# Designing a minibinder against a DUF2314 protein

The target is a DUF2314 domain-containing protein from Alphaproteobacteria, possibly just one domain of it.

Target sequence: MNAAIAEAQEGFPRFKAAVAGQGGGPAIEVALVKYGFAAKTKGAEVEHVFLGDVHAKDGVLWGVVNADPVYTDEVSEGDAVMIEDARVSDWLYVIDGRGIGGFTFKLMWKTFSPLEKAAYRAQPPFLWLAHQLFD

Starting 64-residue minibinder: NEAAERLLRNIIAAGERAREEEGGPLRAFGREVKRIEQEDPELFDKAPLPDEMRAFLRAAIKLV

Here is the predicted structure of the unmutated complex.
Amino acid sequence: MNAAIAEAQEGFPRFKAAVAGQGGGPAIEVALVKYGFAAKTKGAEVEHVFLGDVHAKDGVLWGVVNADPVYTDEVSEGDAVMIEDARVSDWLYVIDGRGIGGFTFKLMWKTFSPLEKAAYRAQPPFLWLAHQLFD
Amino acid sequence: NEAAERLLRNIIAAGERAREEEGGPLRAFGREVKRIEQEDPELFDKAPLPDEMRAFLRAAIKLV
């Protein structure tokens, strides 16, 4: 898990460039950031929350909390978040049904049972990563 | 774990139904997750999913 997060963080500039600099390229269908918040009810644990509506404003990346977290009290669904690179644990953007990123999802795929793989292969986010996973 | 297997089988069935539906696979998936949360919320909450998968499924509702 830590190696996949480190890979995501090293590659995050690619995600930022795609979101900010999509002038003449194909439209990004989906852009998601997996972002860590302190899980105070769990001590020093981190709760990972997905941010959608990702956009750049004045050189700063913003996202919106897509669903109420379970443990953290730092944010709620609908809150706007200024994205700090150090808190990013994964990212994914999709062009023409093909995902770029998703490093922790690719790792998670390797741990799935045959039933879990059968369930998720036709669903996001794994469907978007098919060109990398389903060989 | 019966709850996890039921949820996974529902997801499989939803994916097969949604392949040719309006809005593509993301919208179809989000509708199905929303339907499960509304009609059988205990299944969604009780299935022993990795926390990150549960979080993604909840977020998928907003992607529709």

The target site combines a largely hydrophobic, mostly helical stretch from L115 to F126 with a strand surface around F50, bordered by polar N66 and E77. Binder helices 1 and 2 lie against the helical stretch, while helix 4 spans both surfaces. All structures and binding effects here are computed, not measured.

## L to F at position 26

Predicted affinity decreases. In helix 2, L26 rests against target P124 and W128. The mutant has no reliable modelled pose, perhaps because the rigid ring fits less well than leucine.

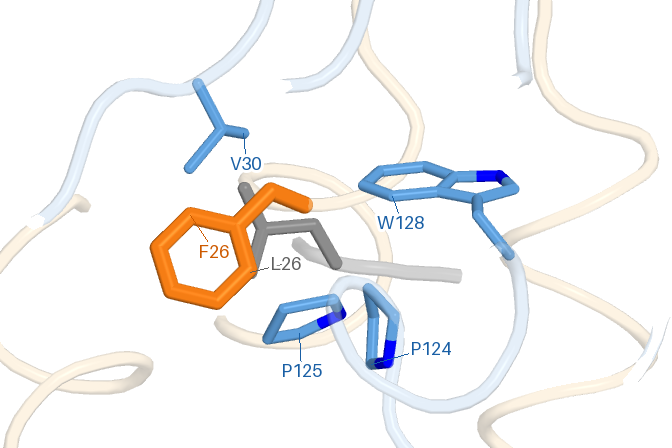
L to F at position 26, with the old side chain gray, the new one orange, and target V30, P124, P125 and W128 blue. Dashes in these pictures mark polar contacts in a single prediction; only those that persist from model to model count as bonds in the text.

## L to T at position 8

This mutation is predicted to be deleterious. From helix 1, L8 covers target L115, E116, A119 and Y120. Shorter, polar threonine probably covers this patch poorly, and the binder's placement becomes uncertain.

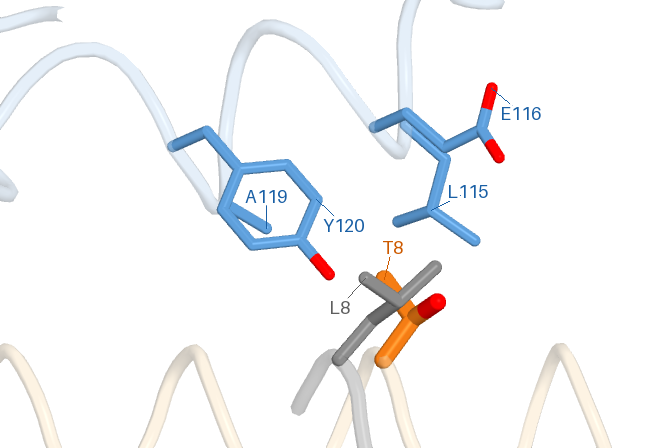
L to T at position 8, with target L115, E116, A119 and Y120.

## M to V at position 53

Valine lowers predicted affinity. M53 extends from helix 4 to target M108, Y120 and F126. No dependable pose emerges with valine, which may lack the reach and is less suited to a helix.

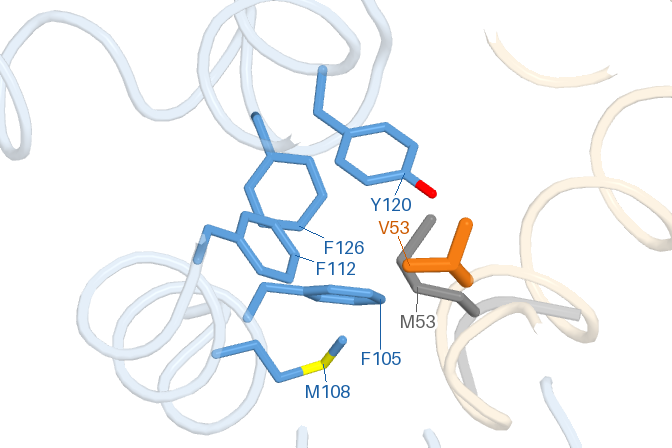
M to V at position 53, near target M108, Y120 and F126.

## A to V at position 18, P to E at position 25, E to R at position 37

Predicted affinity increases greatly, and this mutant becomes the current lead. V18 in helix 1 grazes target P124, where alanine had no stable contact. Loop residue 25 trades packing against target L127 for a light touch on P124, and position 37 in helix 2 stays off the interface.

The binder shifts: L26 gains target E29 and P50 gains target F112 and E116, while helix 1 loses some packing on target A119 and Y120. The new seating may explain the gain, but no single mutation can be credited.

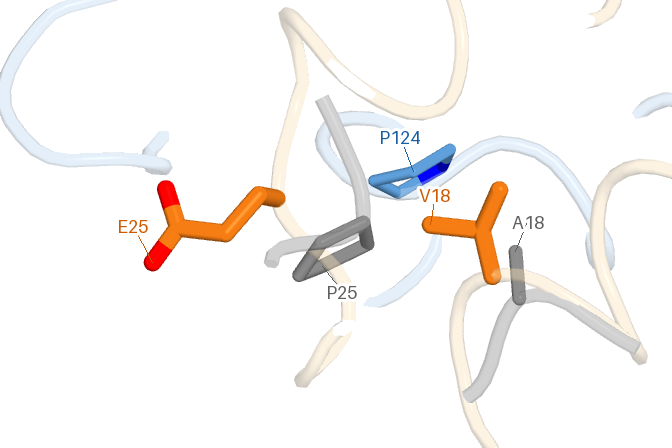
P to E at position 25 and A to V at position 18 near target P124, with the old binder overlaid on the new pose.

## F to R at position 29

Predicted affinity falls sharply. F29 in helix 2 lies against target Q123 and P124, and aromatic rings pack well on proline. Charged arginine likely forfeits that fit, and the complex cannot be modelled reliably.

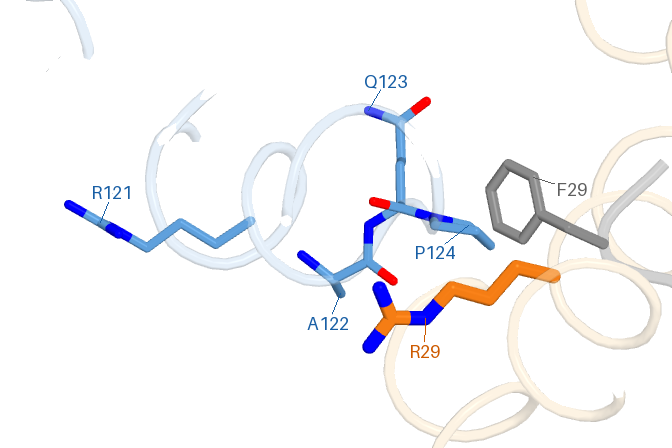
F to R at position 29, overlaid on the earlier pose beside target Q123 and P124.

## D to S at position 51

The mutation is predicted to be neutral and is not kept. Either residue packs against target F50 from helix 4, suggesting that the charge is dispensable.

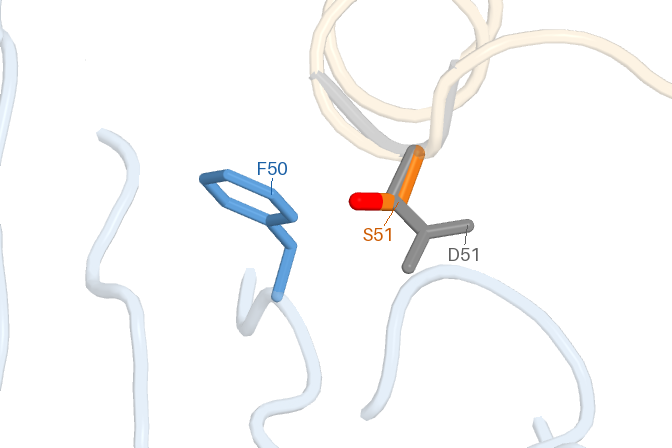
D to S at position 51, beside target F50.

## L to E at position 8, A to L at position 55, F to M at position 56

Together these are predicted to be strongly deleterious. In the current lead, L8 meets target L115, E116 and A119. In helix 4, A55 sits against target L32 and F50, with a backbone hydrogen bond to N66, and F56 contacts target V30, P125 and F126. Added charge, crowding or loss of the ring could each explain why the mutant's pose is unresolved.

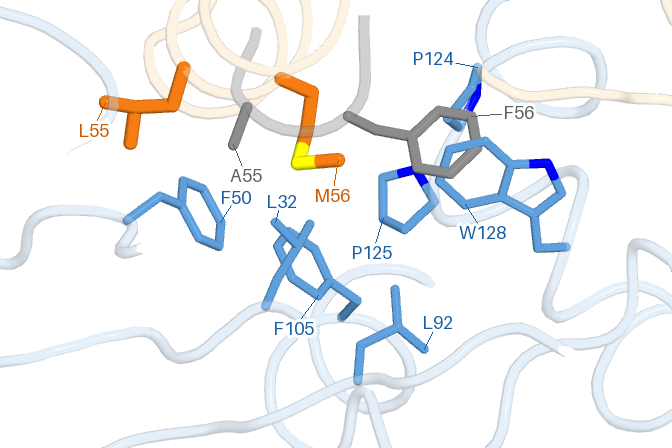
F to M at position 56 and A to L at position 55, near target L32, F50, F105 and P125.

## R to K at position 54

Predicted affinity is essentially unchanged, so the current lead stays. Both positive side chains only brush target N66 and A67 from helix 4. A new contact between L26 and target V94 brings no evident benefit.

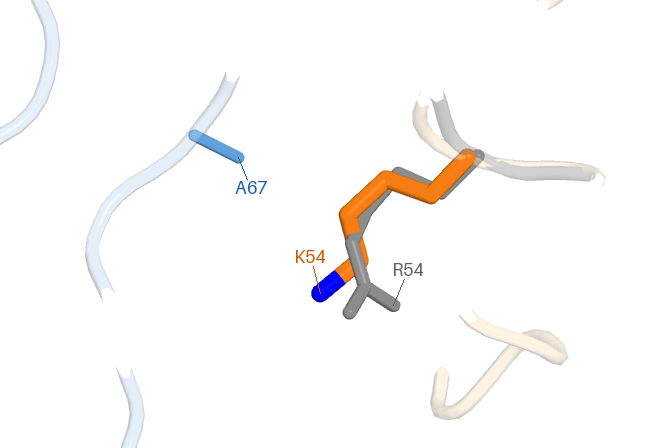
R to K at position 54, beside target A67.

## L to W at position 8

Tryptophan decreases predicted affinity. Leucine's packing on target L115, E116 and A119 gives way to a glancing contact with Q123. The binder shifts, with helix 1 gaining contacts at target A122 and Q123 but losing others at L115, A118 and A119. The ring appears too bulky for leucine's place.

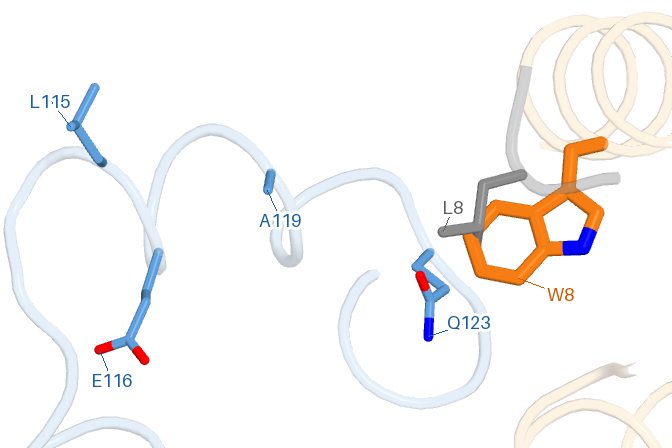
L to W at position 8, with target L115, E116, A119 and Q123.

## D to N at position 45

This mutation is predicted to be beneficial and joins the current lead. Neither residue, in helix 3, makes a lasting target contact. Elsewhere, P50 and E52 gain target Y120, and E52 leaves target M108. Removing the charge may adjust the approach to helix 4, though the contacts offer no direct explanation.

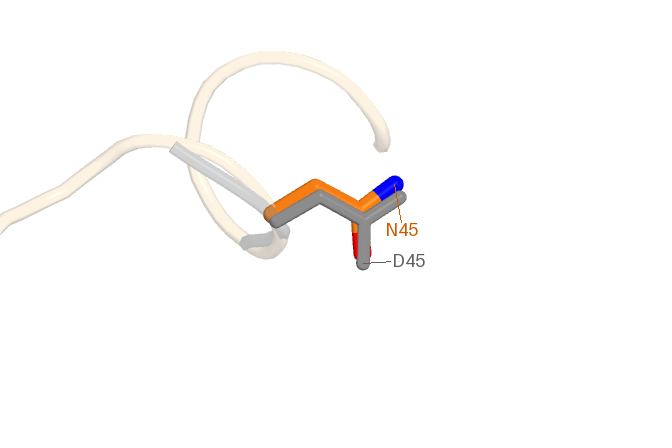
D to N at position 45, with no target residue close enough to draw.

## R to Q at position 58

A large decrease in predicted affinity follows. R58 in helix 4 packs against target N66, hydrogen bonds to its backbone and forms a salt bridge with target E77. Glutamine still hydrogen bonds to N66, so the lost charge pairing and packing probably account for the drop.

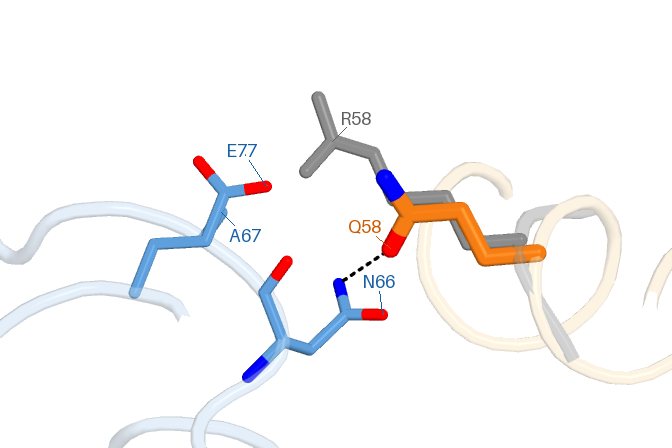
R to Q at position 58, with target N66, A67 and E77.

## E to Y at position 5, A to F at position 55, L to F at position 57

Predicted affinity drops steeply. In the current lead, E5 in helix 1 touches target L115, A55 fits against target L32 and F50, and L57 in helix 4 skims target Q123. The mutant has no trustworthy pose. Crowding at position 55 is plausible, but cannot be separated from the other mutations.

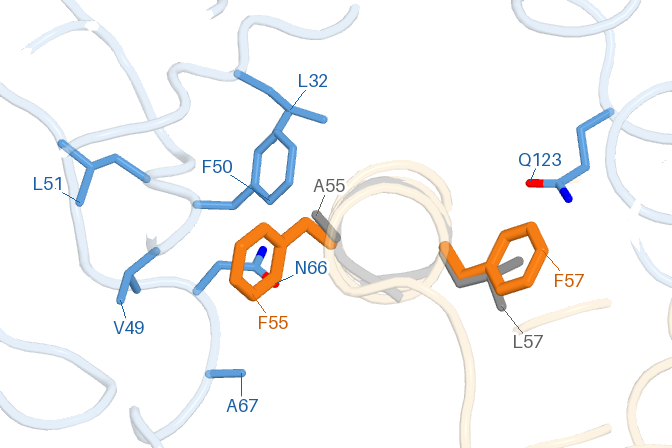
A to F at position 55 and L to F at position 57, overlaid on the earlier pose near target L32, F50, N66 and Q123.

## L to V at position 8

Valine is predicted to be deleterious. It keeps none of leucine's contacts with target L115, E116 and A119. The binder moves, gaining target A122 and G97 while E5, I11 and I12 lose packing. Alongside threonine and tryptophan, this suggests that size and shape matter here, beyond hydrophobicity.

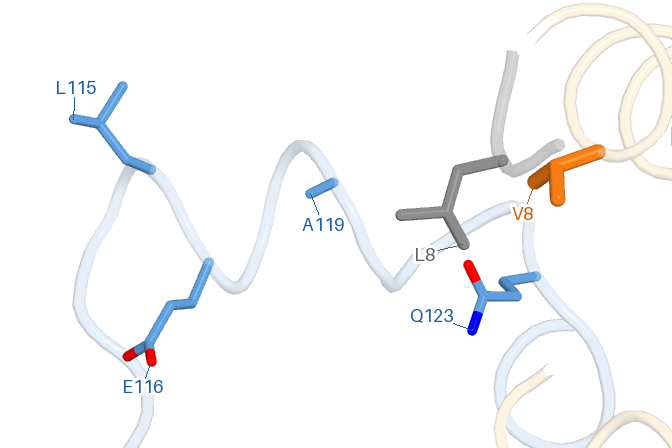
L to V at position 8, with target L115, E116, A119 and Q123.

## P to E at position 50, E to Y at position 52, L to Y at position 63

This combination greatly reduces predicted affinity. Loop residue P50 normally meets target F112, E116 and Y120. In helix 4, E52 lies among target F50, F105, Y120 and F126, while L63 grazes target E29 and V30. The mutant's placement is uncertain, so repulsion from target E116 and crowding by tyrosine remain conjectures.

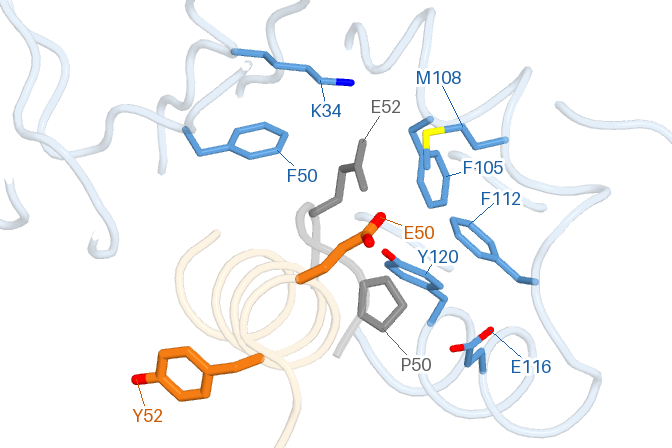
E to Y at position 52 and P to E at position 50, near target K34, F50, F112, E116 and Y120.

## L to A at position 26

Alanine is predicted to be strongly deleterious. Leucine's packing against target E29 is replaced by a faint contact with P124. Despite some new contacts elsewhere, P50 and E52 lose target Y120, and A55 loses target L32. Since phenylalanine also fares poorly, a medium aliphatic side chain may seat the binder best.

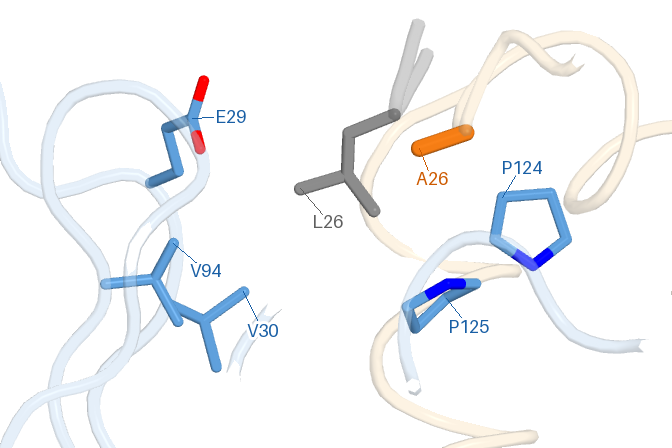
L to A at position 26, near target E29, V30, P124 and P125.

## G to A at position 30

Predicted affinity increases, making this mutant the current lead. Neither residue holds a target contact, but I12 gains target L115 and L26 gains target G97. Alanine favors helices more than glycine does and may steady helix 2.

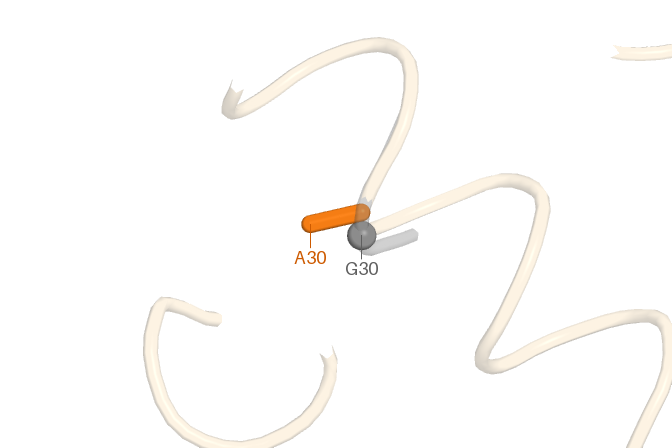
G to A at position 30, with no target residue near enough to show.

## P to S at position 50

Predicted affinity decreases greatly. Proline packs against target E116 and Y120, whereas serine touches F112 and hydrogen bonds to Y120. Binder K62 gains packing on target D53 and E52 escapes the like charge of target D90, but E52 loses target F126 and L26 loses target G97. Proline's rigidity may position helix 4 in a way the new bond cannot.

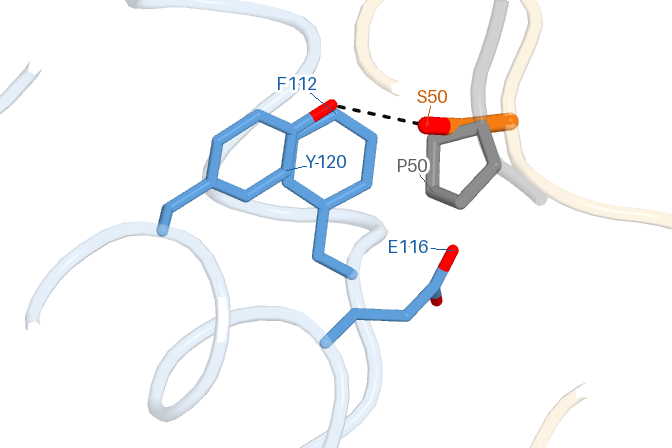
P to S at position 50, with target F112, E116 and Y120.

## The final design and what the target wants

The best design carries V18, E25, A30, R37 and N45. Its interface is confidently modelled, and its predicted affinity is far above that of the starting design.

Final sequence: NEAAERLLRNIIAAGERVREEEGGELRAFAREVKRIRQEDPELFNKAPLPDEMRAFLRAAIKLV

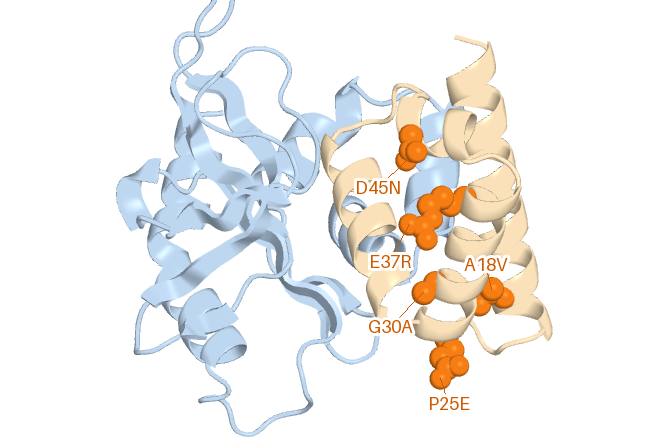
The final complex, with the target pale blue, the binder pale orange and the mutated side chains as orange spheres.

The predictions favor closely fitted hydrophobic packing: leucine at position 8 against target L115 and A119, leucine at 26 against target E29 and P125, and phenylalanine at 29 over target P124. Near target Y120, they favor rigid proline at 50 and long, flexible methionine at 53. At the polar edge, they favor arginine at 58, paired with target E77.

Small A55, aromatic F56 and E52, which forms a salt bridge with target K34 in the final model, also look worth keeping, though they are tested only in combinations. Positions 51 and 54 tolerate the mutations tried.

The predictions argue against resizing the leucines, putting a charge at 29, removing the charge at 58 or loosening the loop at 50. The predicted gains come from positions with little or no target contact in the final design, which suggests preserving the main contacts and tuning the scaffold that presents them.